Researcher: Which surface of the target does this antibody Fv cover? The target is large ribosomal subunit protein uL29 from a Thermoproteota archaeon.

Target: MKVKELRKLSREERLKRLEELRLELIKYRGLFTAGKPPKNVKLLRNLRKEIARILTINREEELKNETKKK

Starting binder: VH: QVQLQQSGGGSVKPGGSLKLSCSASGFNISDYTMSWVRQTPEKRLEWVASMHLAGYFEYPDTVKGRFTISRDTVKNIVYLQMSSLRSEDTAMYYCVRGFFGMNYWGQGTTVTVSS VL: DVLLTQTPLSLPVSLGEQASISCRSSQSLLYSYGNNQLEWYLQKPGQSPKLLIYKTSNLNSGVPDRFSGSGSGTDFTLKISRVEAEDLGIYYCFQRRGSRETFGGGTKLEIK

A model of the two together, with the target as the first chain:
């Protein structure tokens, strides 16, 4: 999911998405450990990129809320 | 708005084949885990296929080798190719969007396998 | 495969009563990558199933707070504090342990 679409989500929805992406990463790593690795490592990189996008968006919202309440 | 519109069901004899379609709107199917779940006449629910966000496919042993999930990301359609159909495959088949919890279900498509 | 056993199979209630539905797993759902990945679904007559609860206890959007989920490991419970007519139907638990996903056999909530 791209940044534009992620920004349309509520914070709750982004946190749910973040958790789901982390679970997919855990499953992916488990397949490598079990000797059944998925062939396409680009998909793994895409999962990591989306996680980073969510963390960045959520941090931006936290900083805005902190400055508003001083 | 999220919608899943299903088609392609019907009646076939044992050993036959069908291809179910699930047209998605309001989201990109490549952004979510897409799954197929069937409901038997006895009202049991059975998961039968998933295409995970990470691009790997899963099937239970009951359908592995006979059912294939696939997609067309340009048309935004998910498919279930069913072959070597048996009477126990008779069910209502649901297309499901779920990455964490099956949040959206299609309307269902009836598949009947009988001699 | 992980088997989910629901009890009771049929639960007659009067409107306004509390209802409690059990789901037992043949294997622990406490795995390192999964918080207890147990979900609850309600299928009302003539409708597709709908997600009520995910991760054992989290209400899906739009689900009334008279619904609650609890449990850990192998034993899980769905409670309805005060049953309303719109709550009638078949309840299913569902688990995602590793790559194998299974449903419970269902519990029909119906009027006494």
């Amino acid at each position: 999911m791209k940044v534009k679409e992620l920004r349309k989500l509520s914070r709750e929805e982004r946190l749910k998405r973040l958790e789901e992406l982390r679970l997919e990463l855990i499953k992916y790593r488990g397949l490598f450990t079990a000797g059944k690795p998925p062939k396409n490592v680009k998909l793994l990189r895409n999962l990591r990129k989306e996680i980073a996008r969510i963390l960045t968006i959520n941090r931006e919202e936290e900083l805005k809320n902190e400055t508003k309440k001083k | 708005q999220v919608q899943l519109q299903q088609s392609g069901g019907g009646s076939v004899k044992p050993g036959g084949s069908l291809k179910l379609s699930c047209s998605a709107s309001g989201f990109n199917i490549s952004d979510y885990t897409m799954s197929w779940v069937r409901q038997t006449p006895e009202k049991r629910l059975e998961w039968v296929a998933s295409m995970h966000l990470a691009g790997y496919f899963e099937y239970p042993d009951t359908v592995k080798g006979r059912f294939t999930i696939s997609r067309d990301t340009v048309k935004n359609i998910v498919y279930l190719q069913m072959s070597s159909l048996r009477s126990e495959d008779t069910a209502m088949y649901y297309c499901v969007r779920g990455f964490f919890g099956m949040n959206y279900w299609g309307q269902g498509t009836t598949v009947t396998v009988s001699s | 495969d992980v088997l989910l056993t629901q009890t009771p199979l049929s639960l007659p209630v009067s409107l306004g009563e509390q209802a409690s539905i059990s789901c037992r797993s043949s294997q622990s759902l406490l795995y390192s990558y999964g918080n207890n990945q147990l979900e609850w679904y309600l299928q009302k007559p003539g409708q597709s199933p709908k997600l009520l609860i995910y991760k054992t206890s989290n209400l899906n959007s739009g689900v009334p707070d008279r619904f609650s989920g609890s449990g850990s490991g192998t034993d899980f419970t769905l409670k309805i504090s005060r049953v309303e007519a719109e709550d009638l139907g078949i309840y299913y638990c569902f688990q995602r342990r590793g790559s194998r996903e299974t449903f419970g056999g269902g519990t029909k909530l119906e009027i006494k």

Modeller: Mainly a helix where charged K16, E19, E20 and E24 surround hydrophobic L23 and I26. None of these binders has been made or tested; all structures and outcomes are computed. Numbering runs sequentially along each chain, and residues without a chain label are the target's.

Researcher: Heavy-chain Y32 touches M1, and light-chain Y33 touches L23 and I26. Does heavy-chain Y32I with light-chain Y33F bind more tightly?

Modeller: No, predicted binding is far weaker. The variant has no reliable placement, so the cause is unclear.

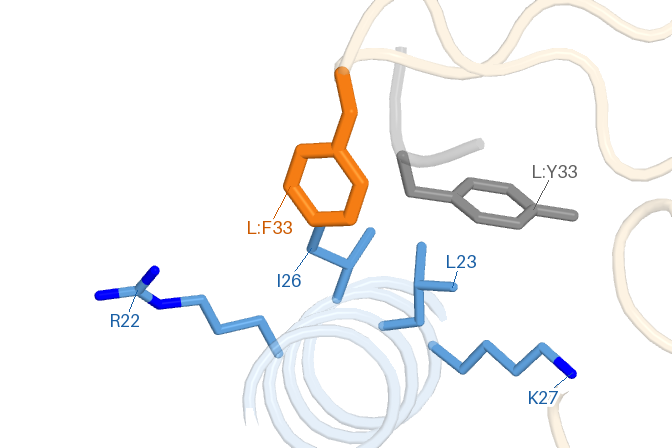
Light-chain Y33F overlaid on the earlier pose, old side chain gray and new orange, with target R22, L23, I26 and K27 in blue. Each close-up shows one of several predicted models, with close polar atoms joined by dashes; some don't hold up in repeat predictions, and the text doesn't count them.

Researcher: Pair light-chain Y33F instead with light-chain N35K, replacing a hydrogen-bond partner of E19. Stronger or weaker?

Modeller: Neither; the predictions are about equal. The phenylalanine meets I26 and K27, while the lysine finds no lasting partner. This suggests the previous loss owes more to heavy-chain Y32I.

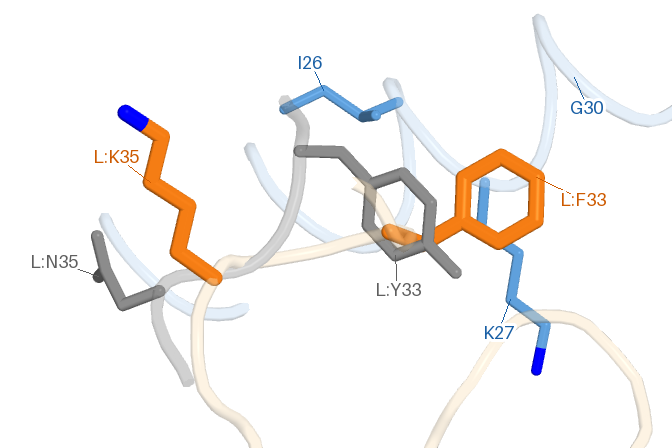
Light-chain Y33F and N35K near target I26, K27 and G30, with the old binder overlaid on the new pose.

Researcher: Heavy-chain G55 grazes L43, and light-chain N60 has no stable contact. Do heavy-chain G55V and light-chain N60D hold the target more firmly?

Modeller: No, far less firmly in the prediction, with no dependable pose to explain why.

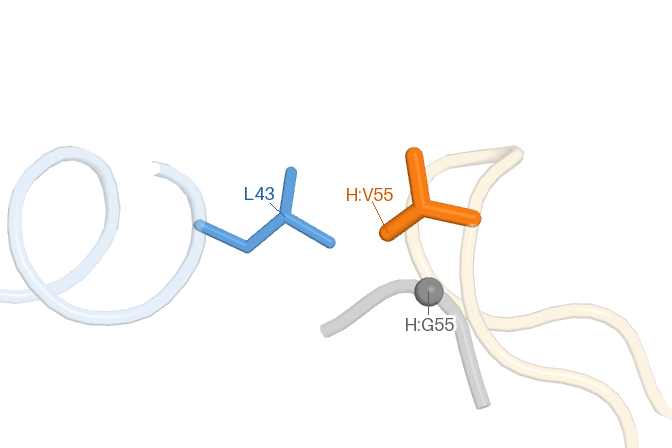
Heavy-chain G55V overlaid on the earlier pose, beside target L43.

Researcher: Is heavy-chain G101K with light-chain N35H worth synthesizing for tighter binding? The glycine brushes E20, and the asparagine bonds to E19.

Modeller: No, it is expected to bind worse. The lysine lands near K16, probably repelling it, and the histidine hardly reaches E19.

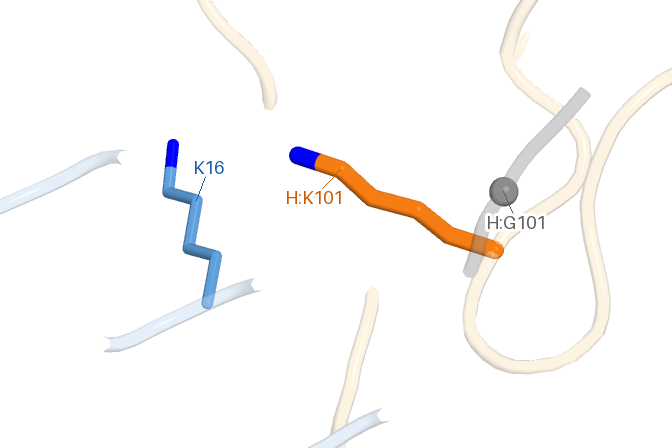
Heavy-chain G101K beside target K16.

Researcher: Heavy-chain G55Y replaces the glycine by L43, and light-chain K55H replaces a lysine salt-bridged to E19. Is binding tighter?

Modeller: No, it is predicted to be weaker, and the pose is too uncertain to blame either substitution. The starting binder remains the best design so far.

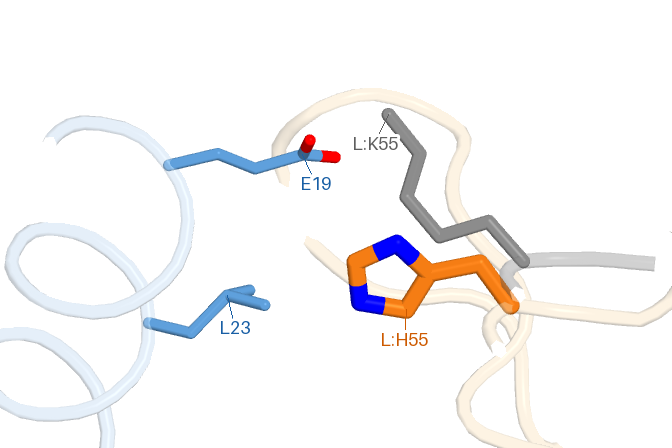
Light-chain K55H with target E19 and L23.

Researcher: Heavy-chain F100 rests on K16 and makes backbone hydrogen bonds to K16 and E20. Is heavy-chain F100I, with N60E at the unengaged light-chain position, stronger or weaker?

Modeller: Stronger, as modelled, so both carry forward. The isoleucine keeps those bonds and packs against K16, E19, E20 and L23, while the glutamate just reaches K16. A better fit along the helix may help, though neither substitution is isolated.

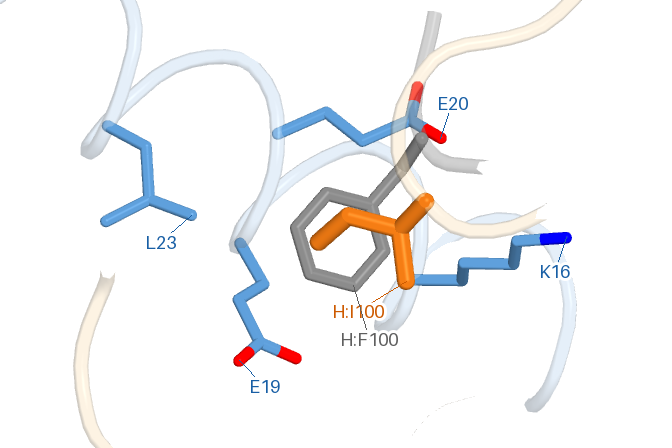
Heavy-chain F100I with target K16, E19, E20 and L23.

Researcher: Heavy-chain A54 touches Y28, and light-chain G98 skims K27. Do heavy-chain A54P and light-chain G98T grip more firmly than the best design so far?

Modeller: No, the computed grip is far weaker. Proline contacts L43 and L47 instead, threonine still skims K27, and heavy-chain I100 loses its backbone bond to K16. Proline's rigidity may shift how the binder sits.

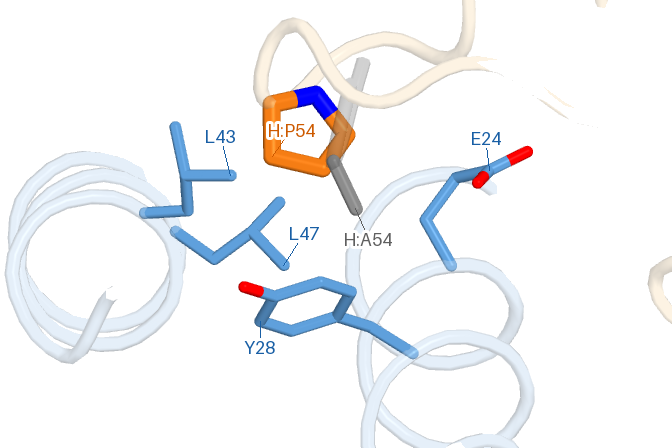
Heavy-chain A54P with target Y28, L43 and L47.

Researcher: Are heavy-chain A54I, G55E and F99L worth making together? The first two positions face Y28 and L43; the phenylalanine now touches E20, L23 and E24.

Modeller: Likely yes: predicted binding improves, and all three are kept. Isoleucine spans Y28, P38 and L47, glutamate lies against L43, and leucine retains E20 and L23. Fuller coverage of the hydrophobic patch around Y28 is a plausible reason.

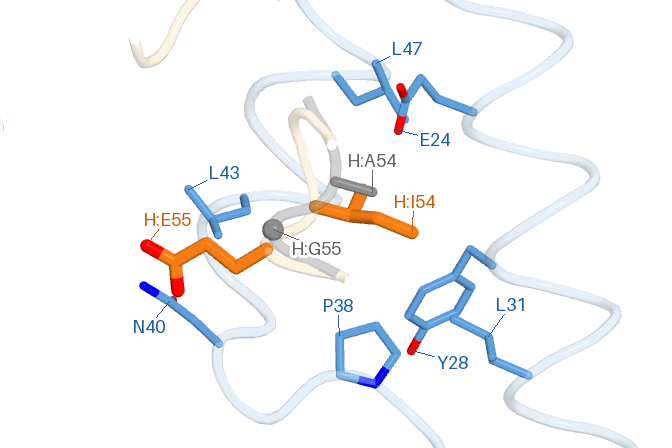
Heavy-chain A54I and G55E with target Y28, P38, L43 and L47.

Researcher: Heavy-chain I54V trims that isoleucine, and light-chain Q37Y replaces a glutamine grazing E19 and L23. Does this variant bind more tightly?

Modeller: No, modelled binding is essentially unchanged, so it is set aside. Tyrosine packs against both residues and hydrogen-bonds to E19, but valine loses P38. The effects may cancel.

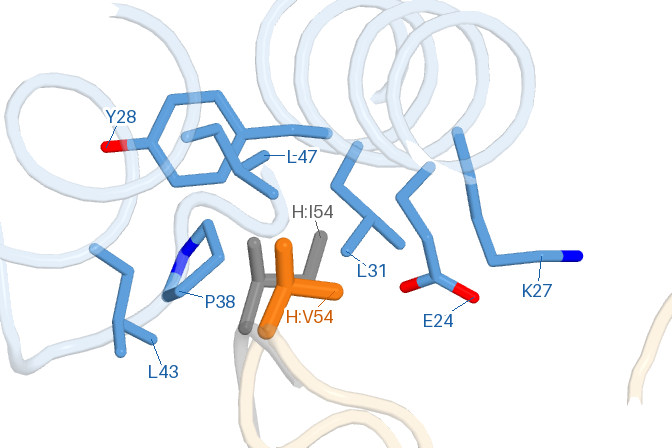
Heavy-chain I54V with target Y28, P38 and L47.

Researcher: Heavy-chain E55D and I100N change the glutamate on L43 and the isoleucine on K16, E19, E20 and L23. Stronger or weaker?

Modeller: Weaker, by prediction. Aspartate keeps L43, but asparagine touches only E20 and L23 and loses both backbone bonds. A small polar side chain probably seats this loop less well.

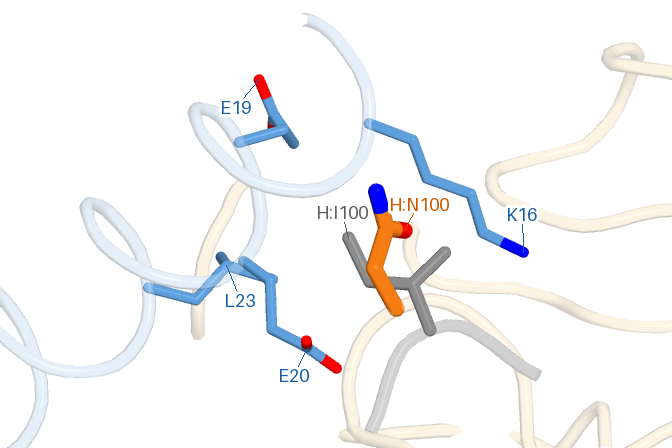
Heavy-chain I100N with target K16, E19, E20 and L23.

Researcher: Heavy-chain T33 now hydrogen-bonds to E24, and light-chain Q37 still grazes E19 and L23. Do heavy-chain T33L and light-chain Q37Y give a firmer hold?

Modeller: Yes, a firmer one is predicted, making this the best design so far. Leucine has no lasting contact, but tyrosine again bonds to E19 and covers L23, which light-chain Y31 also meets. The ring's reach probably helps, though leucine may contribute indirectly.

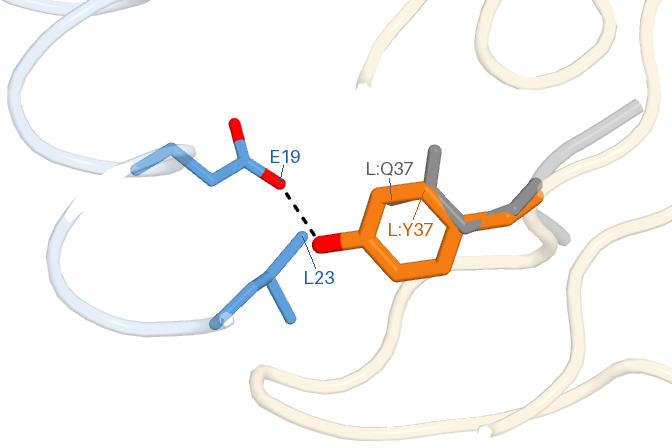
Light-chain Q37Y with target E19 and L23.

Researcher: Light-chain Y54 leans on K16, which light-chain E60 only brushes. Is a variant with light-chain Y54V and E60D worth synthesizing?

Modeller: Probably not; computed binding looks unchanged. Both shorter residues lose K16, suggesting those contacts add little.

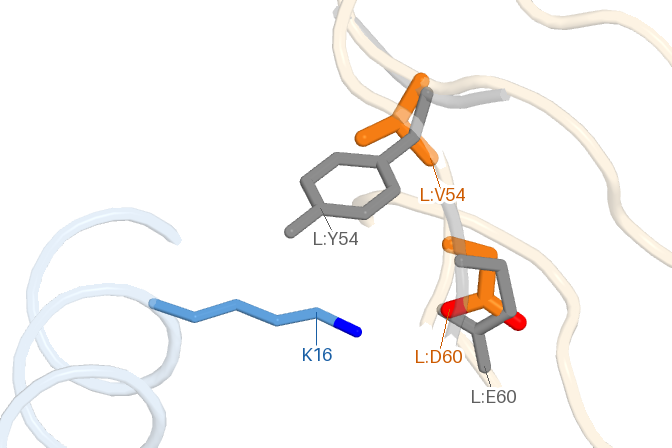
Light-chain Y54V and E60D with target K16.

Researcher: Heavy-chain D31 sits near E5 and bonds through its backbone to R17, heavy-chain L99 touches E20 and L23, and light-chain S32 skims L23 and I26. Do heavy-chain D31E and L99N with light-chain S32W tighten binding?

Modeller: No, predicted binding is about the same. Glutamate keeps the bond and the like-charge neighbour, asparagine loses L23, and tryptophan rests on I26, perhaps compensating.

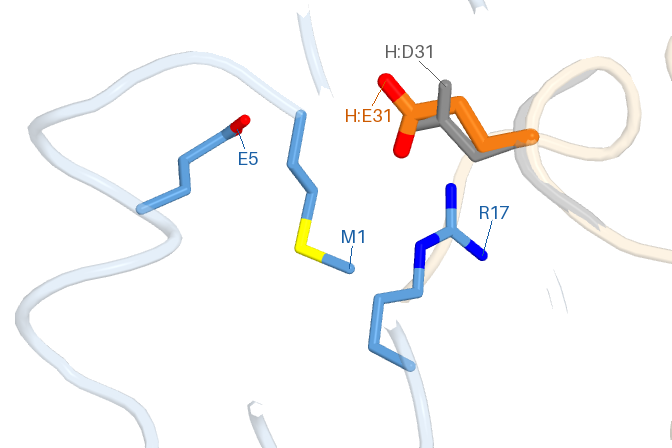
Heavy-chain D31E with target M1, E5 and R17.

Researcher: Take heavy-chain H52R and L99Y with light-chain N35R. The histidine bonds to E24 and touches K27, the leucine contacts E20 and L23, and the asparagine bonds to E19. Stronger or weaker?

Modeller: Neither; about equal as modelled. The arginines form salt bridges with E24 and E19, and tyrosine hydrogen-bonds to E24. The cost of stripping water from these groups may offset the gain.

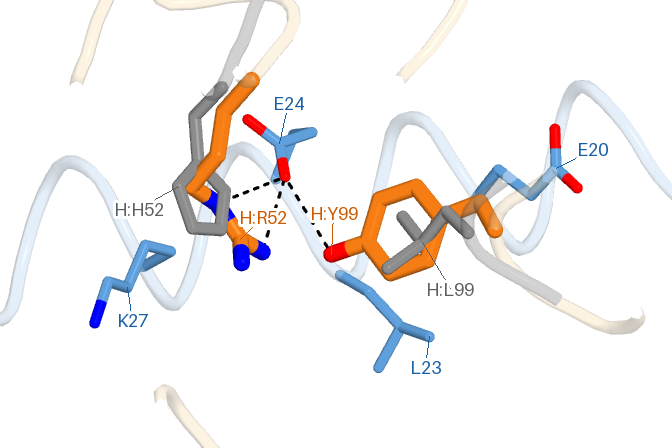
Heavy-chain L99Y and H52R with target E20, L23, E24 and K27.

Researcher: Heavy-chain I100F replaces the isoleucine along the helix, while light-chain Y31K and Y37I replace two tyrosines on L23, the latter also bonded to E19. Is the target held more firmly?

Modeller: No, less firmly in the prediction. Phenylalanine keeps the isoleucine's contacts, but lysine leaves L23, the new isoleucine only grazes it, and E19 loses its hydrogen bonds from light-chain positions 35 and 37. That points toward the light-chain substitutions.

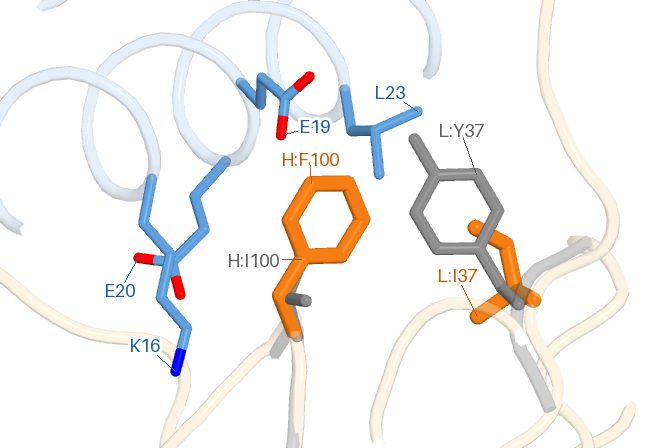
Heavy-chain I100F and light-chain Y37I with target K16, E19, E20 and L23.

Researcher: Heavy-chain L53 touches E24 and bonds to it through the backbone, heavy-chain N103 brushes K16, and light-chain K55 salt-bridges E19. Are heavy-chain L53I and N103P with light-chain K55T worth making?

Modeller: Probably not; expected binding is unchanged. Isoleucine preserves the E24 contacts, while proline and threonine have no stable partners, so that salt bridge seems dispensable here.

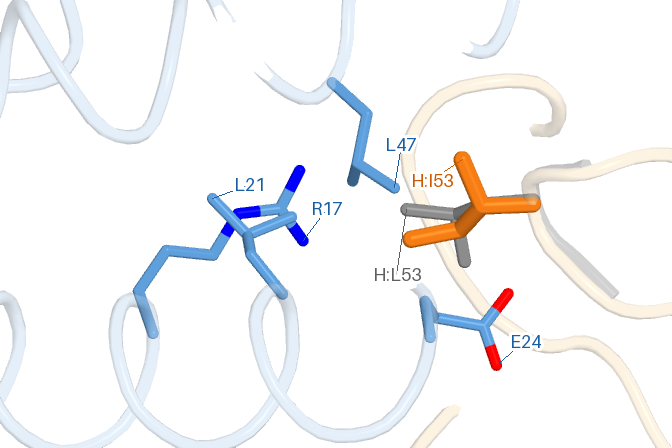
Heavy-chain L53I with target R17, L21, E24 and L47.

Researcher: Which design is best overall?

Modeller: The one carrying heavy-chain T33L, A54I, G55E, F99L and F100I with light-chain Q37Y and N60E. It is predicted to bind far better than the start, with a confidently modelled interface.

Final binder: VH: QVQLQQSGGGSVKPGGSLKLSCSASGFNISDYLMSWVRQTPEKRLEWVASMHLIEYFEYPDTVKGRFTISRDTVKNIVYLQMSSLRSEDTAMYYCVRGLIGMNYWGQGTTVTVSS VL: DVLLTQTPLSLPVSLGEQASISCRSSQSLLYSYGNNYLEWYLQKPGQSPKLLIYKTSNLESGVPDRFSGSGSGTDFTLKISRVEAEDLGIYYCFQRRGSRETFGGGTKLEIK

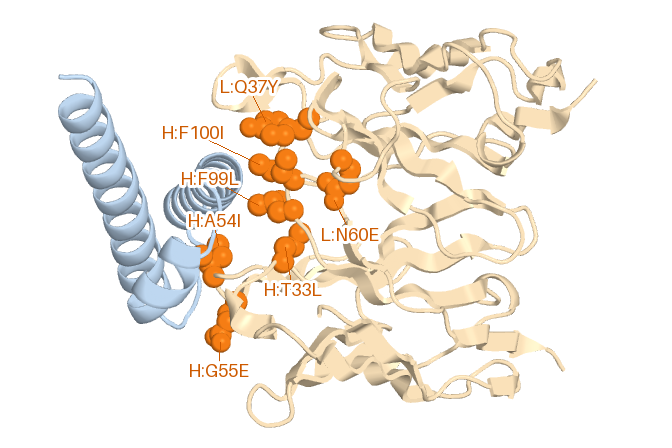
The final complex, target pale blue and binder pale orange, with side chains that differ from the start as orange spheres.

Researcher: What does this target want from a binder?

Modeller: The predictions favor hydrophobic packing edged by hydrogen bonds, although the substitutions come in groups, so individual credit is inferred. They favor a nonpolar residue such as isoleucine at heavy-chain 100, with its backbone bonded to K16 and E20, and tyrosines at light-chain 31 and 37 around L23, the latter bonding to E19. They also favor isoleucine at heavy-chain 54 against Y28, P38 and L47, and glutamate at heavy-chain 55 on L43. Heavy-chain 52 and 53 supply hydrogen bonds to E24.

Extra salt bridges bring no evident predicted gain. The predictions disfavor variants with proline at heavy-chain 54, valine or tyrosine at heavy-chain 55, isoleucine at heavy-chain 32, asparagine at heavy-chain 100, or lysine at heavy-chain 101, where it crowds the positive charge of K16.